Researcher: The target is a bacterial Peptidase C51 domain-containing protein, possibly just one domain of it. Where does our 82-residue minibinder sit?

Target: MYVARWWASPGEYKPWPEELIFFFEEAGTEIVPTLAEAKKTLATLGSGAFVGGGIRHWCGIFACHVLHYAGVDVSWTLHGGRMKGKSGYQIQYVPGDRNIRPGDVAVVPKAHHHFVVTAIDYDNNQLESVDGNTTGQYIRQRDKKIRYSWKDGPDYASRNIYGYYRVLV

Starting binder: MSRVERRLEERRGELLRLFKVYLDVSLIYEQTVLSDPDLTEEEKREILERLAEAQREAEEQPRRNVRIILRRIEEEAEEERR

Structure prediction before any mutation:
Amino acid sequence: MYVARWWASPGEYKPWPEELIFFFEEAGTEIVPTLAEAKKTLATLGSGAFVGGGIRHWCGIFACHVLHYAGVDVSWTLHGGRMKGKSGYQIQYVPGDRNIRPGDVAVVPKAHHHFVVTAIDYDNNQLESVDGNTTGQYIRQRDKKIRYSWKDGPDYASRNIYGYYRVLV
Amino acid sequence: MSRVERRLEERRGELLRLFKVYLDVSLIYEQTVLSDPDLTEEEKREILERLAEAQREAEEQPRRNVRIILRRIEEEAEEERR
């Protein structure tokens, strides 16, 4: 319990330009930011990365990076924004939020955002996640609901999980 | 303490905090393997060994990043002196 809440309390982790480039390279994406693009990205207050003259979200790429640290070889395809297994790992995409568990990569409609689930408590409708590409280009640990309702604000529908990737080890 | 050494010390602290999050996810995957009813004991051992090897390699990445970043900081300092 140790580490799971660290970033929510003392601060956030902002990658250096070289680290952002590495996340794309590690994920095996079709294009990779130049150093100038990575520096420009990390100077912005918004989200999304400048890559090849356009803007690409790096939340799914960061999810791949986290799984890589767990020893699971995955890649990210910028076209369509999807994760694939490598080195014999198979990935199942599951629509909805049923049976989602720690280690899954959840997807929400808002900005087609992907995050790694690190803890889940169904009885309290709570999950913990680690998210890349948050506002200001930070990596952040977050507390989220498994399911949001209208009482949680006007963006509730866009925050609800509409599917997840399950790595089959 | 030099400017480079100070930045390295700060970065090490940040990387250790980040690494602890990665450790949590690693433990999640180990438990997923151990609890899988469709795997034999030998298959579990083989998968865990593969995961552990990949994890050891991945844990060296913060050290590589720091070296790359420090080189860039030093190069920028040299350019400023010109």

Modeller: Its two helices cover a surface running from target Y13 and W16, across the helix bearing H65, Y69 and A70, to G103 and V169. All structures and outcomes here are computed predictions, and real binding may differ. Each step mutates the incumbent, the best design so far.

Researcher: What does R17V+Y22T do?

Modeller: Predicted affinity is far lower, and no reliable pose emerges. Binder R17 has no steady contact, but Y22, also on the first helix, hydrogen-bonds to target H65 and lies against V66 and Y69. Threonine probably lacks that reach, though neither mutation is isolated.

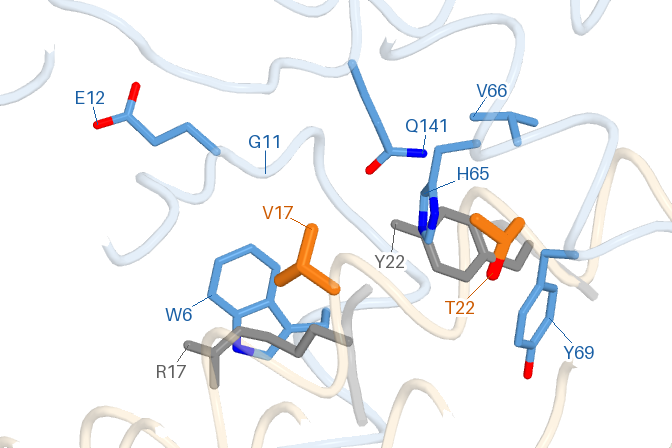
R17V+Y22T near target G11, H65, V66 and Y69, with old side chains gray, new ones orange and target residues blue. The close-ups each come from a single predicted structure, whose polar contacts are dashed; the discussion ignores those that don't recur across predictions.

Researcher: And Q55M+I69F, on the second helix?

Modeller: It ranks far worse, with its placement uncertain. Methionine cannot reproduce binder Q55's hydrogen bond to the target A70 backbone, and phenylalanine may crowd target W16 and E19, where binder I69 rests. Either could be responsible.

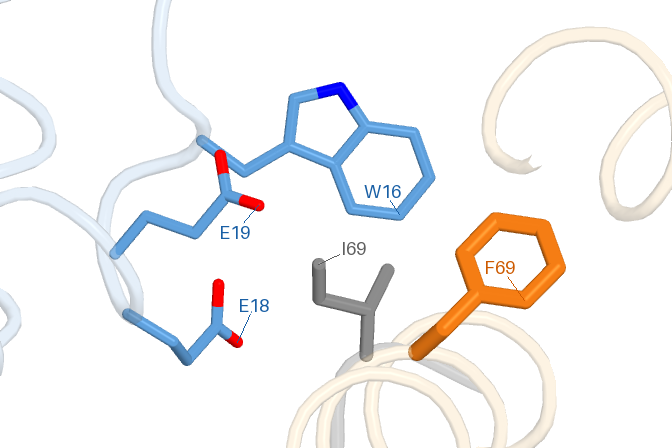
I69F, laid onto the earlier design's pose, beside target W16, E18 and E19.

Researcher: What about Y29L?

Modeller: Computed binding goes down sharply, leaving no dependable pose. Binder Y29 nestles among target L67, A70, V72 and V167 and hydrogen-bonds to the G103 backbone. Leucine is hydrophobic too, so the pocket seems to need the ring, the hydroxyl or both.

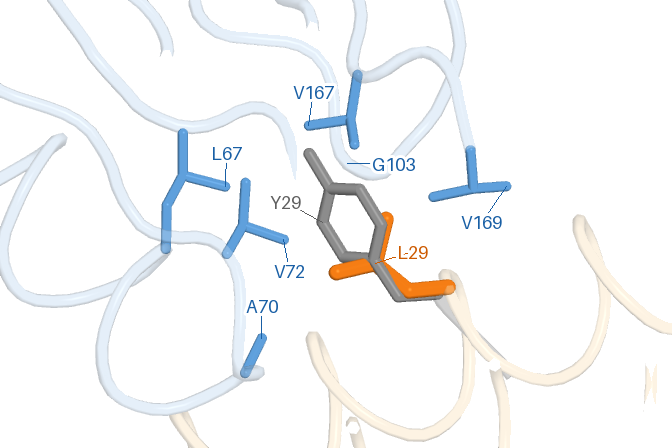
Y29L among target L67, A70, V72, G103 and V167.

Researcher: How does R17V+E76K fare?

Modeller: It is predicted to be strongly deleterious, and the complex is poorly defined. Binder E76 forms a salt bridge with target K39, which lysine would repel. Valine, a poor helix former, could also hurt at binder position 17.

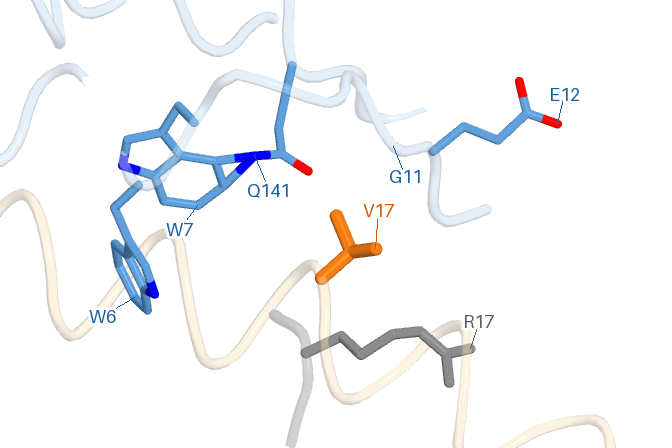
R17V near target W6, W7, G11, E12 and Q141.

Researcher: And Y22L+I28H?

Modeller: Predicted affinity is much lower, without a trustworthy pose. Leucine cannot keep binder Y22's hydrogen bond to target H65, while histidine brings polarity where binder I28 meets target P102 and T118. Both may contribute. The starting design remains the incumbent.

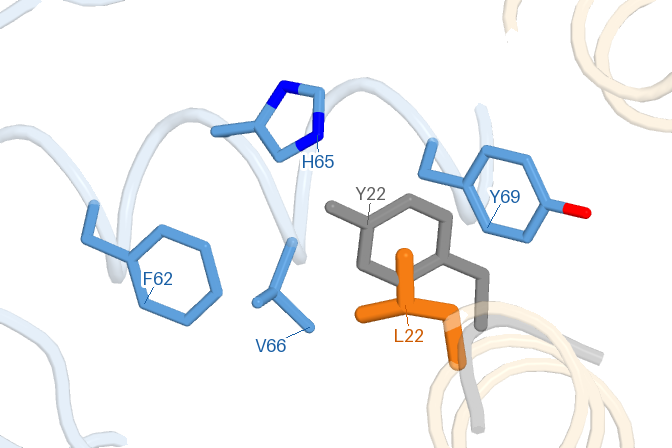
Y22L beside target F62, H65, V66 and Y69.

Researcher: What happens with T32A+P62A?

Modeller: It ranks better and becomes the incumbent. Binder position 32 only grazes target R101, before and after. Binder A62 touches target Y69 less than proline does, while binder Y22 gains contact with target F62. Replacing proline may steady the second helix, but this step cannot separate the mutations.

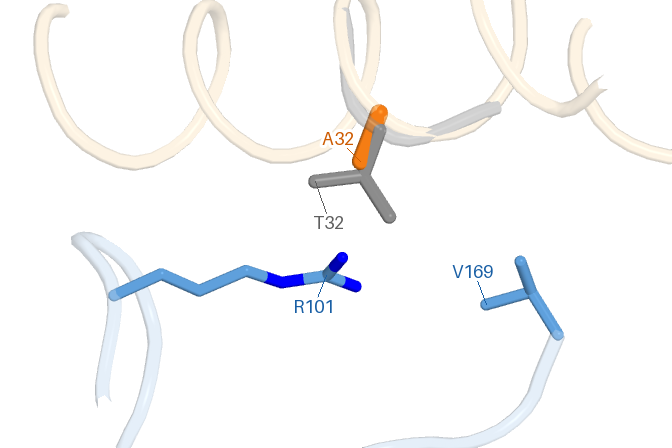
T32A near target R101 and V169.

Researcher: What does L51Q+A58Q do from there?

Modeller: Computed binding goes down. Binder Q51 keeps contact with target G71 and adds A70, while binder Q58 keeps target Y69 and hydrogen-bonds to target E26. But the pose shifts, and binder Q55 loses its bond to the target A70 backbone, which may outweigh those gains.

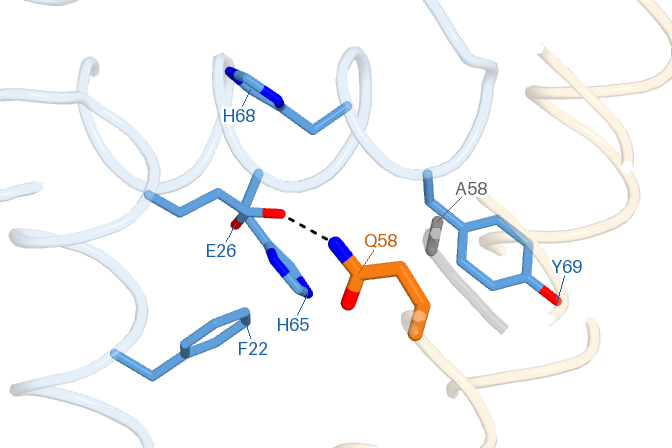
A58Q near target F22, E26, H68 and Y69.

Researcher: And L18W, on the first helix?

Modeller: It is predicted to be deleterious. Binder L18 rests against target Y13 and I139. Tryptophan keeps both and also reaches target E19, F23 and H65, while binder R72 trades packing against target W16 for E18. The contacts offer no clear explanation, though the larger ring may fit awkwardly.

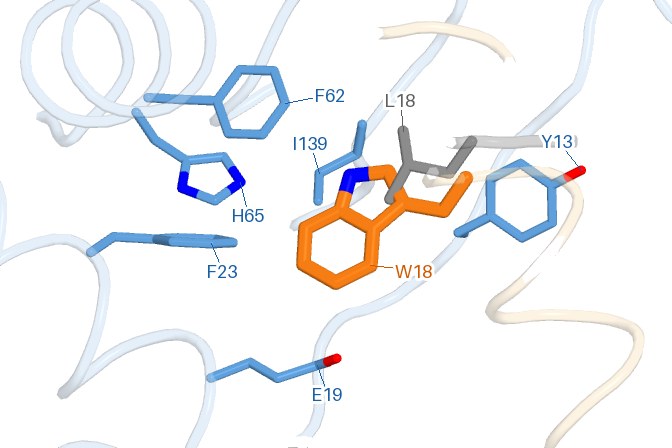
L18W among target Y13, E19, F23, H65 and I139.

Researcher: How about G13V+V33K?

Modeller: That ranks far worse and cannot be placed with confidence. In the incumbent, binder G13 only brushes target W6, as binder V33 does target V169, so lost contacts explain little. Added bulk or a charge beside a hydrophobic residue might interfere.

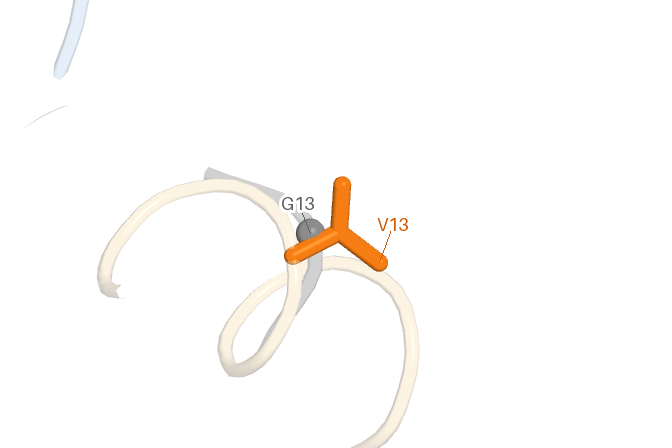
G13V, with no target residue close enough to draw.

Researcher: What does S26Q do?

Modeller: Predicted affinity is far higher, making this the incumbent. Binder S26 simply touches target A70. Glutamine keeps that contact, lies against target Y69 and hydrogen-bonds to its backbone, apparently spanning a gap too wide for serine. Binder Y29 and E59 also gain contact with target A70 and Y69, respectively.

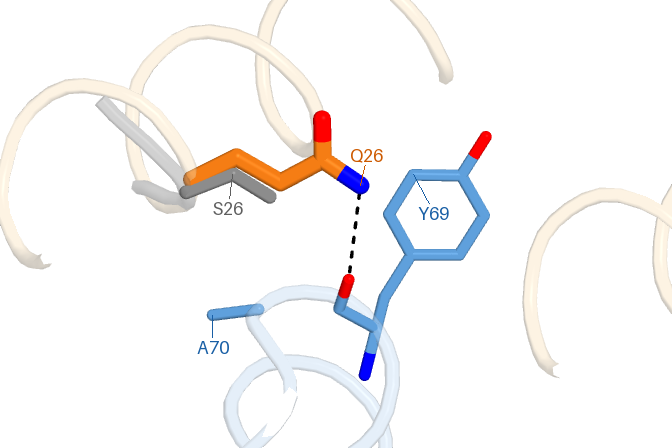
S26Q beside target Y69 and A70.

Researcher: And D24E+I47R?

Modeller: The pair is predicted to be neutral and is not kept. Binder position 24 has no steady contact either way. Binder R47 retains isoleucine's contact with target V169 and adds a hydrogen bond to its backbone, perhaps too exposed to water to matter.

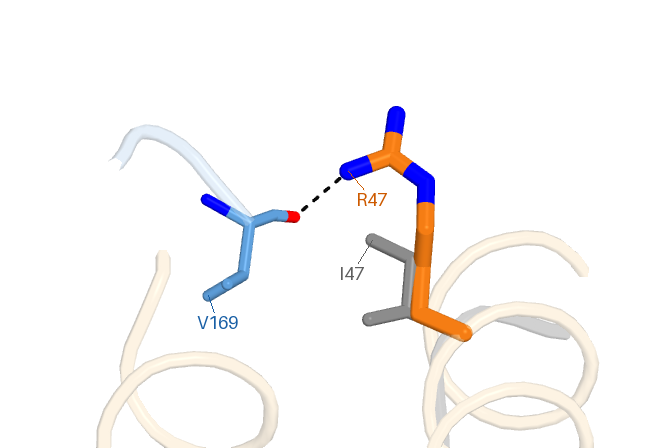
I47R beside target V169.

Researcher: What about Q55H+E59M?

Modeller: Computed binding goes down steeply. Binder H55 bonds to the backbone of target Y69 instead of A70, and binder Q26 loses its hold on Y69. Binder M59 touches target Y69 as glutamate does. Histidine may be displacing Q26, although methionine could contribute.

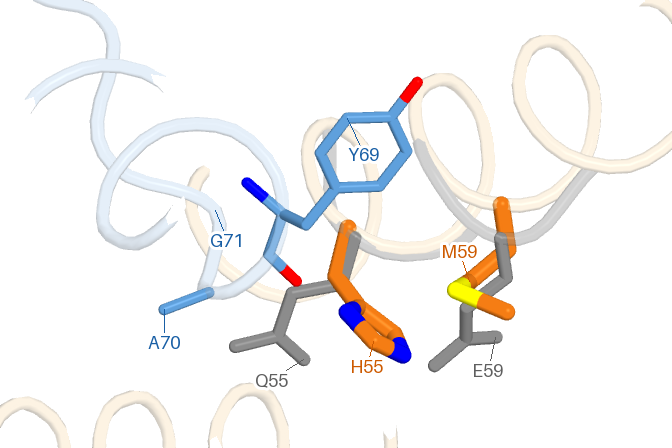
Q55H+E59M beside target Y69, A70 and G71.

Researcher: How does E46R fare?

Modeller: It ranks about the same, so the incumbent stays. Neither side chain at this second-helix position steadily contacts the target, which probably explains why reversing the charge is tolerated.

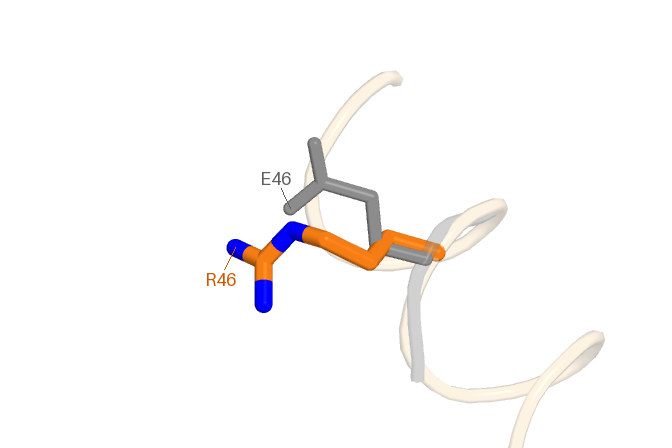
E46R, with no target residue near enough to show.

Researcher: And Q31G+E59M?

Modeller: Predicted affinity is lower. Binder position 31 has no steady contact either way, and M59 still meets target Y69. However, binder Y22 loses contact with target F62 and V66, and binder Q26 stops packing against target Y69. Glycine may loosen the first helix, but its effect is not isolated.

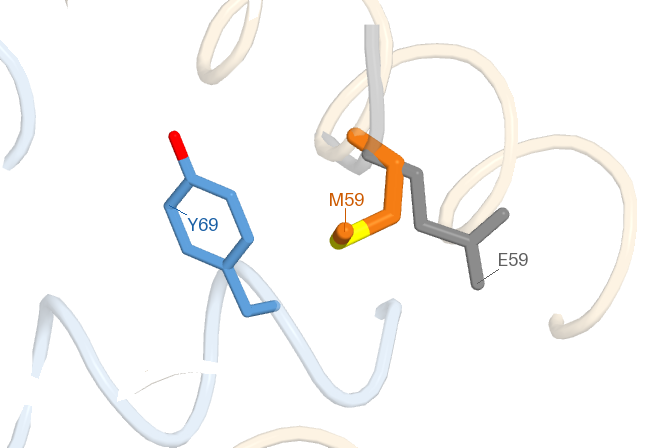
E59M beside target Y69.

Researcher: What happens with Q55H+E57A?

Modeller: It ranks worse. Binder position 57 makes no lasting contact before or after. Binder H55 again switches from the target A70 backbone to that of Y69, and binder Q26 again loses its bond there. The repetition suggests competition, though Q55H never appears alone.

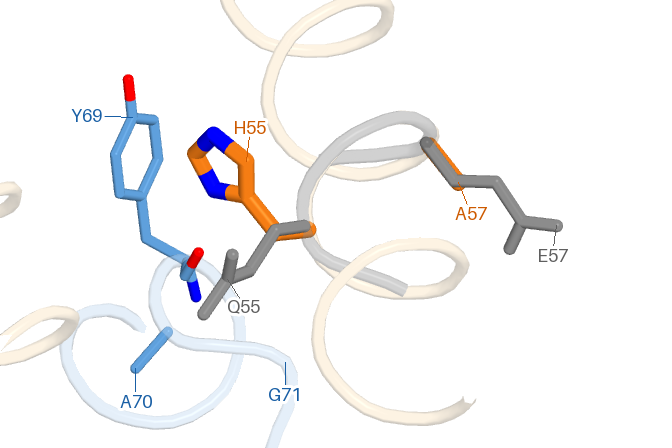
Q55H+E57A with target Y69, A70 and G71.

Researcher: And R17K+Y22W?

Modeller: It is predicted to be strongly deleterious. Binder W22 still lies against target F62, H65, V66 and Y69 but lacks tyrosine's hydrogen bond to H65. Binder K17 loses arginine's faint contact with target S9 and G11, and binder R11 loses its bond to the target K14 backbone. The missing hydroxyl is a plausible cause, though unproven.

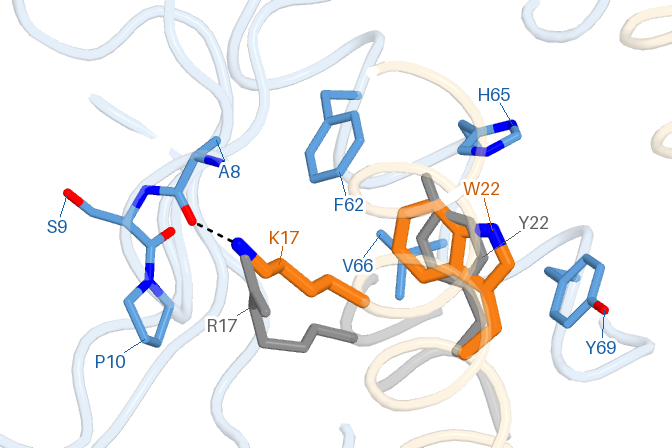
R17K+Y22W near target S9, F62, H65, V66 and Y69.

Researcher: Which design comes out best overall?

Modeller: The one carrying S26Q+T32A+P62A. It ranks far better than the start, and its interface is predicted with confidence.

Final binder: MSRVERRLEERRGELLRLFKVYLDVQLIYEQAVLSDPDLTEEEKREILERLAEAQREAEEQARRNVRIILRRIEEEAEEERR

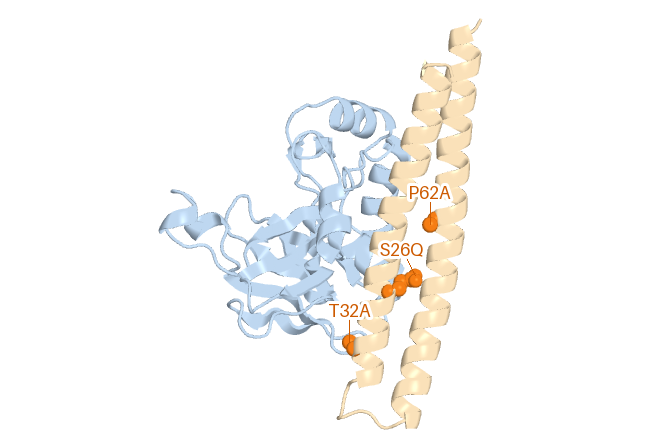
The final complex, with the target pale blue, the binder pale orange and the S26Q+T32A+P62A side chains as orange spheres.

Researcher: What does this target want from a binder?

Modeller: The predictions favor side chains that both pack and hydrogen-bond. Single mutations support tyrosine at binder position 29, reaching through a hydrophobic pocket to the target G103 backbone, and glutamine at 26, reaching the target Y69 backbone. Paired mutations suggest keeping binder Y22 for target H65 and binder Q55 for the target A70 backbone. Around these, the favored design retains aliphatic binder residues L18, I28 and I69, with helix-friendly alanines at 32 and 62.

The predictions disfavor leucine at binder position 29, tryptophan at 18 and, less certainly, histidine at 55 or any tested replacement of Y22. Extra contacts alone are not enough, and they seem least useful when they displace an existing hydrogen bond to the target backbone.